The target was the ribonuclease P protein component: MPDQSFRKHERLLHRPQFKKIMAEGRKQRVEDLCTLFYLPNGLGHHRLGIIASRKIGNAVARNRAKRKIREVFRHHKQAGPAGMDVVVVSGRNLVPLPCTKLESKLSKPLRRMK

The starting antibody Fv, numbered sequentially along each chain, was: VH: QVQLQESGPGLVKPSETLSLTCTVSGFPVRANAWHWVRQAPGKGLEWLGVIQGTSWTYYNTPFTSRLTISVDTSKNQFSLKLSSVTAADTAVYYCARLDPDNGTHWGQGTLVTVSS VL: EIVLTQSPDFQSVTPKEKVTITCRASQSVEDDLHWYQQKPDQSPKLLIKHASELVSGIPSRFSGSGSGTDFTLTINSLEAEDAATYYCQQTFLLPLTFGQGTKLEIK

Modelled complex:
Amino acid sequence: MPDQSFRKHERLLHRPQFKKIMAEGRKQRVEDLCTLFYLPNGLGHHRLGIIASRKIGNAVARNRAKRKIREVFRHHKQAGPAGMDVVVVSGRNLVPLPCTKLESKLSKPLRRMK
Amino acid sequence: QVQLQESGPGLVKPSETLSLTCTVSGFPVRANAWHWVRQAPGKGLEWLGVIQGTSWTYYNTPFTSRLTISVDTSKNQFSLKLSSVTAADTAVYYCARLDPDNGTHWGQGTLVTVSS
Amino acid sequence: EIVLTQSPDFQSVTPKEKVTITCRASQSVEDDLHWYQQKPDQSPKLLIKHASELVSGIPSRFSGSGSGTDFTLTINSLEAEDAATYYCQQTFLLPLTFGQGTKLEIK
Repeated sequence: MPDQSFRKHERLLHRPQFKKIMAEGRKQRVEDLCTLFYLPNGLGHHRLGIIASRKIGNAVARNRAKRKIREVFRHHKQAGPAGMDVVVVSGRNLVPLPCTKLESKLSKPLRRMK
Repeated sequence: QVQLQESGPGLVKPSETLSLTCTVSGFPVRANAWHWVRQAPGKGLEWLGVIQGTSWTYYNTPFTSRLTISVDTSKNQFSLKLSSVTAADTAVYYCARLDPDNGTHWGQGTLVTVSS
Repeated sequence: EIVLTQSPDFQSVTPKEKVTITCRASQSVEDDLHWYQQKPDQSPKLLIKHASELVSGIPSRFSGSGSGTDFTLTINSLEAEDAATYYCQQTFLLPLTFGQGTKLEIK
């Protein structure tokens, strides 16, 4: 069984990483739910950063969005080419969406990252 | 169990193209990221670039105009071409997988001398 | 580009003594800093990953510490076979970079 736990080294936490990925990476909008920015990282595993600004809601809403996005990524660690740094910019409409529905919307975009 | 082996000419004339191949055993070349690193005699390690998948490449800044890294999936190999070489390009060249979490693996290294 | 600066460049050390090598990054790399050992005419060998995680099969006299910009490799009781050049390396951002190396010799 593939390891579906989300390790600390699979997270992007710092502004320089986000800045590079958003400036140099590819951009893919997923409906009105979120935008993906992604860039190969030269490693054998994905790294994930999440931007959930005050535009999408209060701290509870932002944390809910982050948890759902992390859950989807945990299930898709093997999606697409190995070794992508991915920044997900959450939209407001992602917040009320059930996790299973979010996953169905993200599965193809994640498989097709280049 | 992943093994990497460099191959190619050990002597290259100035201004010509240095060409090396790395044969990967025990893992599909298209399924990871593969690096070239070199080391001039008596000097430190210098990262040259990476290829990920079949075509995504990133080259260290001094080499962006001269370096090409490519993959041949049918032979499970990846390759390096460095054009317009000079004596400064004399070094031991390593192919490598540089993934601390999933495994680091280095080839044995091959000395390439640039000389007339 | 993230520059890694090691200190010292060279150290001559008595067996059984403790050795400390430092690596300073020009910007934070969190714990995405790794240590390699390279003996003459050999490929580099990973010792420590993610600043402090000892790689399977590496002797426990090796340890690493630090995060952010300042990192240390420690050999608690030096053995003759530890004579080698040591490199730090970061995987935080491309391009990947190595420190300039620290050569250890036995007195």

All structures and binding outcomes described here were computed, not measured.

The first mutant was VH Asp99Asn/Asn102Tyr, in CDR-H3. The starting design, which served as the reference, could not be placed reliably on the target, so neither old residue had assignable contacts. The pair seemed to hurt predicted binding. The mutant could not be placed either, leaving the cause unknown.

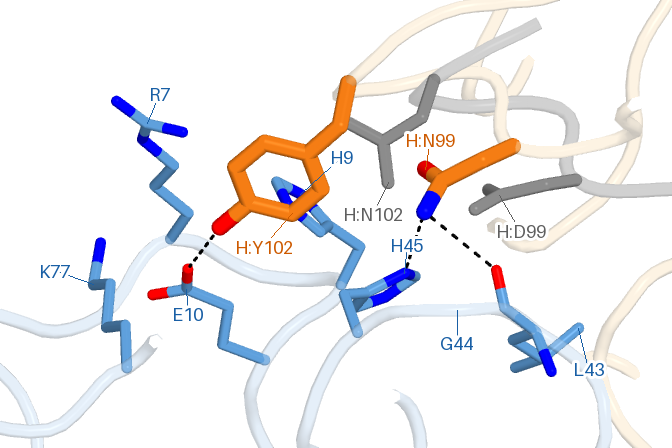
VH Asp99Asn/Asn102Tyr, with old side chains in gray, new ones in orange and target residues, including Leu43, Gly44 and His45, in blue. Here and below, any dashes link polar atoms that lie close in one sampled model; the text follows the consensus of the predictions, so the two can differ.

VH Asp99Glu/VL Leu94Asn lengthened an acid in CDR-H3 and made a CDR-L3 position polar, both without known partners. With these mutations, the binder was predicted to grip the target worse. No dependable pose emerged to explain why.

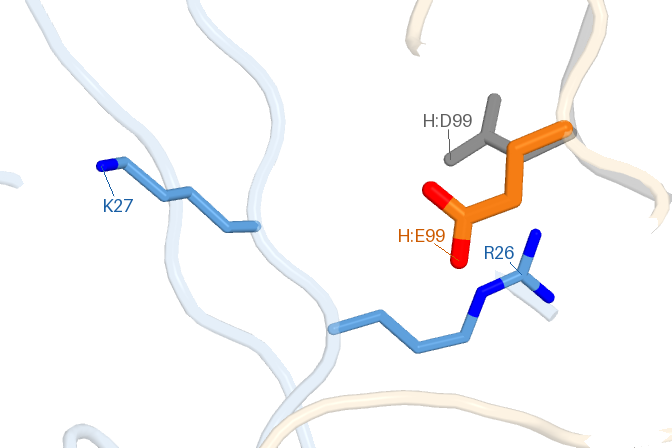
VH Asp99Glu near target Arg26 and Lys27, with the old binder laid onto the new pose.

VH Gln52Phe/VL Asp31Thr replaced a CDR-H2 amide with an aromatic ring and removed a CDR-L1 charge, again where contacts were unknown. Owing to the pair, the modelled complex weakened, and its geometry stayed uncertain.

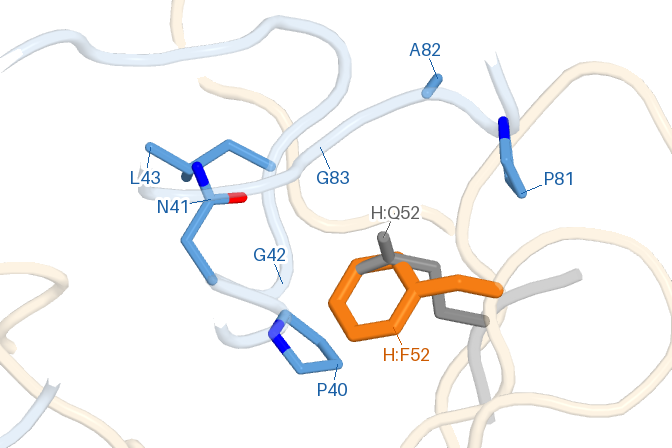
VH Gln52Phe near target Pro40, Gly42, Ala82 and Gly83.

VL Ser28Gln/Leu93His altered residues of undetermined role in CDR-L1 and CDR-L3. The computation suggested that this harmed binding, but offered no trustworthy interface to interpret.

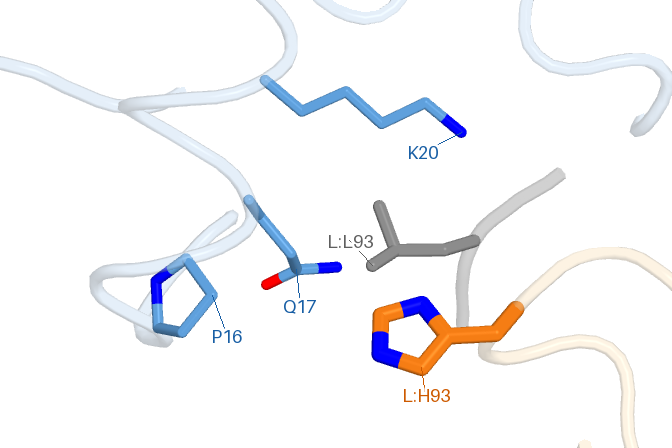
VL Leu93His beside target Pro16, Gln17 and Lys20.

VH Gln52His/VL His50Leu put an imidazole into CDR-H2 and took one out of CDR-L2, at sites with no established contacts. With both changes, the expected grip was poorer than the reference's. The binding mode remained unresolved.

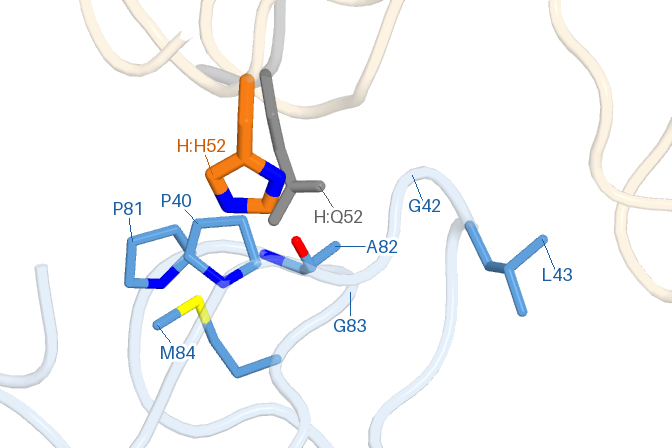
VH Gln52His near target Pro40, Gly42 and Gly83.

VH Val50Gln/Leu98Phe exchanged two aliphatic residues, their partners also unknown, for an amide and a larger ring. The predicted complex weakened as a result, with no settled pose to show why.

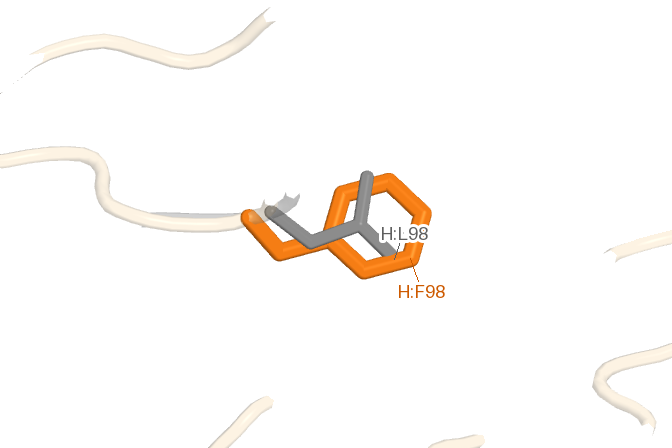
VH Leu98Phe, with the old binder laid onto the new pose and no target residue close enough to draw.

VH Gln52Tyr/VL Phe92Ser added a ring to CDR-H2 and removed one from CDR-L3, where the old contacts were likewise undefined. This appeared to impair computed binding, and placement was still unreliable. All three mutants with a ring at VH 52 had lost ground, although each carried a second mutation.

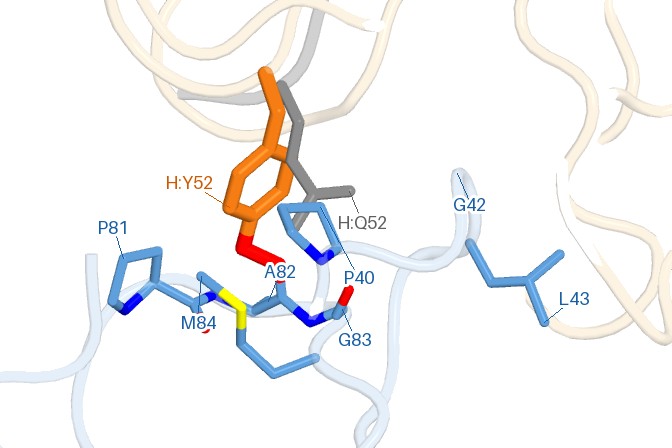
VH Gln52Tyr near target Pro40, Ala82 and Gly83.

VH Asp101Ile/VL Asp31Glu changed two aspartates with no assigned partners, making one hydrophobic and lengthening the other. With this pair, the binder was predicted to hold the target better, and it became the reference. It also adopted a credible pose: VH Ile101 lay against target Phe6 and His45, while VL Glu31 formed a salt bridge with target Lys8 and touched His9. Isoleucine may have avoided the cost of burying a charge, and glutamate may have reached the lysine more easily, but their contributions were not separated.

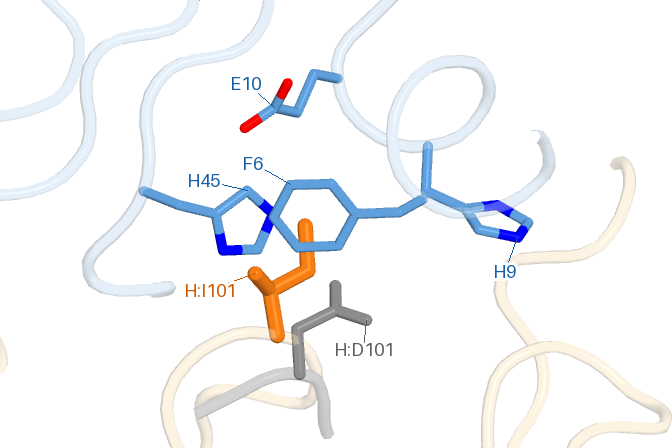
VH Asp101Ile among target Phe6, His9, Glu10 and His45.

VL Leu93Tyr/Leu94Tyr enlarged two CDR-L3 residues. Leu93 had rested on Gln17 in a target helix, and Leu94 had touched target Asn41 while its backbone hydrogen-bonded to target Lys20. The tyrosines seemed to hurt predicted binding badly. The defined pose was lost, perhaps because one or both rings were too bulky for the space.

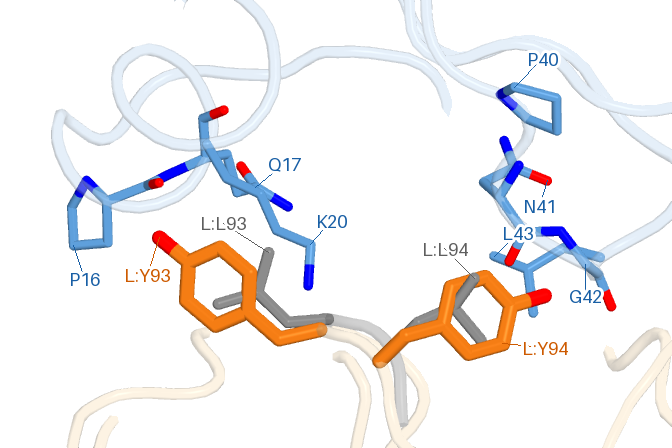
VL Leu93Tyr/Leu94Tyr laid onto the earlier design's pose, near target Gln17, Lys20 and Asn41.

In VH Gln52Glu/Ile101Pro, the old glutamine had hydrogen-bonded to the target backbone at Gly42, Ala82 and Gly83 and lain against Pro40 and Gly83. The isoleucine had contacted target Phe6 and His45. With these replacements, the modelled grip was far worse, and no reliable pose remained. Glutamate cannot donate hydrogen bonds to backbone carbonyls as glutamine can, which was a plausible cause, though it was not tested alone.

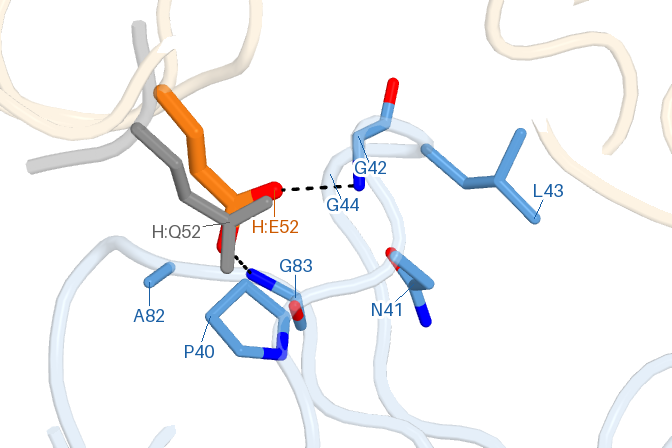
VH Gln52Glu beside target Pro40, Gly42, Ala82 and Gly83.

VH Val50Glu/Asp99Ser replaced a valine that grazed target Gly42 and an aspartate that sat against target Leu43 and Gly44 and hydrogen-bonded to His45. Owing to these mutations, the computed complex weakened greatly and lost its clear arrangement. A charge placed near an uncharged stretch of the target loop, or loss of the aspartate's contacts, could have been responsible.

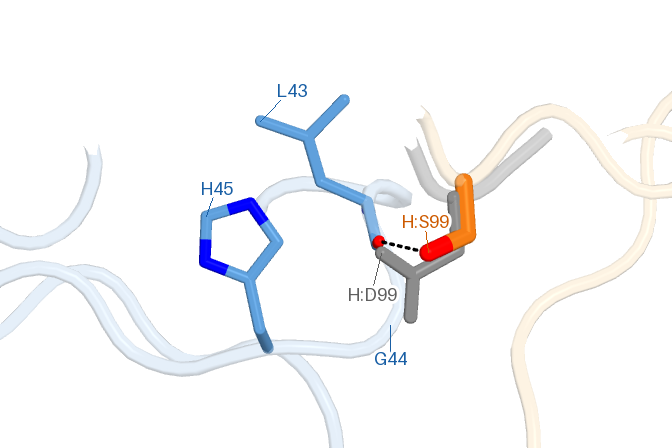
VH Asp99Ser next to target Leu43, Gly44 and His45.

VH Asn32Phe/His35Ser changed CDR-H1, where Asn32 had lightly touched target Gly44 and His35 had hydrogen-bonded to the backbone of target Gly42. The pair appeared very damaging to predicted binding, and the binder could no longer be placed with confidence. Serine was probably too short to keep the hydrogen bond, and phenylalanine may have crowded the target loop.

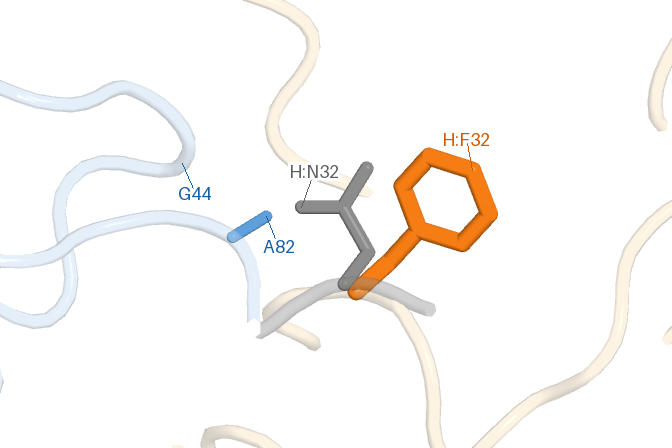
VH Asn32Phe near target Gly44 and Ala82.

VH Ala33Gly/Tyr58Ser trimmed an alanine that lay against target Gly42 and a tyrosine that brushed target Lys20. With the smaller residues, the binder was expected to grip better, and this mutant became the reference. VH Gly33 only skimmed target Gly42, and VH Ser58 made no lasting contact. The contacts did not explain the gain, although relief of crowding was possible.

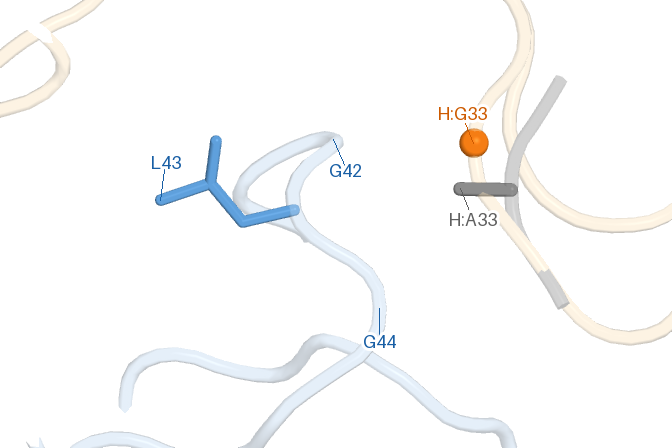
VH Ala33Gly beside target Gly42, Leu43 and Gly44.

VH Gly33Ala/Ile101Pro restored the methyl group where glycine skimmed target Gly42 and replaced the isoleucine, which in this reference rested on target His45. The modelled complex held about as well as before, and the reference was kept. VH Ala33 regained its contact with target Gly42, VH Pro101 met target His9 and His45, and VH Asp99 gained a hydrogen bond to the backbone of target Gly44. Meanwhile, VH Gln52 lost its packing against target Gly83, and target His9 lost both its contact with VL Glu31 and a hydrogen bond from VL Glu53. These shifts may have cancelled out. Tolerance of proline here pointed to VH Gln52Glu as the likelier cause of the earlier Gln52Glu/Ile101Pro loss.

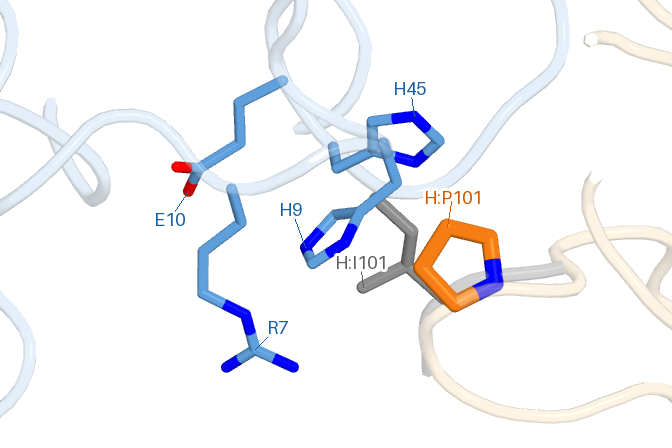
VH Ile101Pro among target Arg7, His9, Glu10 and His45.

VH Ala31Val/Leu98Ile altered two residues with marginal contacts, the alanine to target Ala82 and the leucine to target Gly42 and Leu43. The pair seemed not to matter for predicted binding and was not carried forward. The new side chains touched the same residues just as faintly, suggesting that modest aliphatic changes had little to act on there.

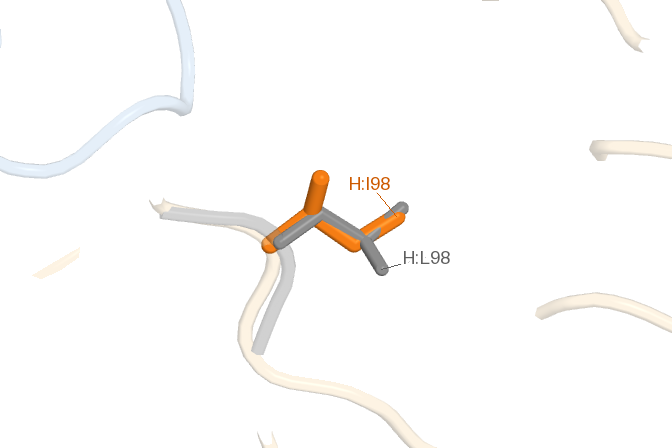
VH Leu98Ile, with no target residue close enough to draw.

In VL Glu30Gly/Thr91Val, the old glutamate had leaned on target His14. The threonine had contacted target Leu43 and hydrogen-bonded through its own backbone to target Arg47. With these mutations, the binder was predicted to grip far better, and it became the reference. VL Val91 kept both interactions, while VL Gly30 scarcely reached target His14. Elsewhere, VH Pro100 came to rest on target His45, and VH Asp99 lost its hydrogen bond to that histidine. Exchanging a hydroxyl for a methyl probably suited the nonpolar target Leu43, and glycine may have let CDR-L1 relax, but neither mutation was tested alone.

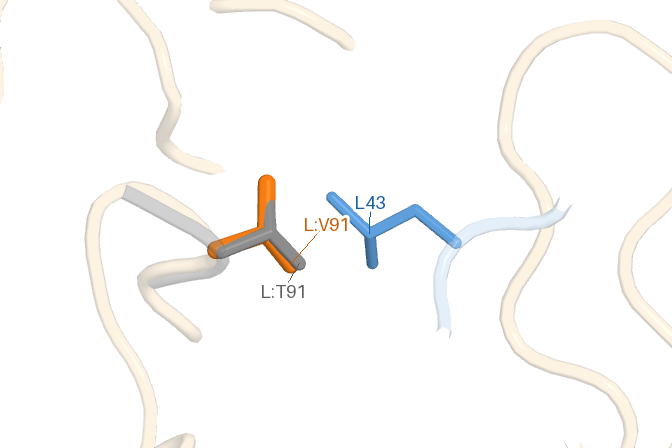
VL Thr91Val beside target Leu43.

That mutant was the best overall. It carried VH Ala33Gly/Tyr58Ser/Asp101Ile and VL Glu30Gly/Asp31Glu/Thr91Val, with a confidently modelled interface and far better predicted binding than the start. Its sequence was: VH: QVQLQESGPGLVKPSETLSLTCTVSGFPVRANGWHWVRQAPGKGLEWLGVIQGTSWTSYNTPFTSRLTISVDTSKNQFSLKLSSVTAADTAVYYCARLDPINGTHWGQGTLVTVSS VL: EIVLTQSPDFQSVTPKEKVTITCRASQSVGEDLHWYQQKPDQSPKLLIKHASELVSGIPSRFSGSGSGTDFTLTINSLEAEDAATYYCQQVFLLPLTFGQGTKLEIK

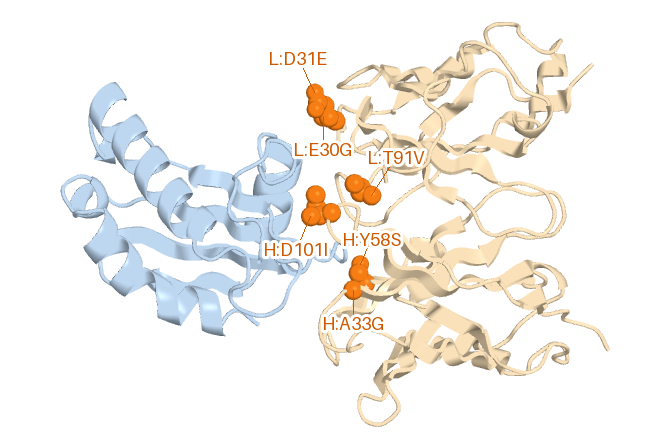
The whole final complex, with the target in pale blue, the binder in pale orange and side chains that differ from the start as orange spheres.

The predictions favored a binder that met the target's glycine-rich loops with polar side chains able to hydrogen-bond to their backbone. VH Gln52 engaged target Gly42, Ala82 and Gly83 in this way, VH His35 engaged target Gly42, and VH Asn32 and Asn102 engaged target Gly44.

Around that polar set, they favored largely nonpolar packing. VH Trp56 covered target Leu39 and Pro40, VH Pro100 and Ile101 met target His45, and VH Ile101 and VL His50 flanked target His9. Proline also appeared acceptable at VH 101. Target Leu43 lay against VL Val91 as well as the acidic VH Asp99, while VL Phe92 and Leu93 spanned target His14, Pro16, Gln17 and Lys20. Acids suited VL Glu31 and Asp32, which paired with target Lys8 and Arg47 respectively, and small residues at VH 33, VH 58 and VL 30 accompanied gains.

Because every mutant carried two mutations, the warnings were less certain for any single position. The predictions favored keeping VH His35 and Asp99, and avoiding rings or an acid at VH 52, polar replacements for VH Val50, a bulky ring at VH 32 and paired tyrosines at VL 93 and 94.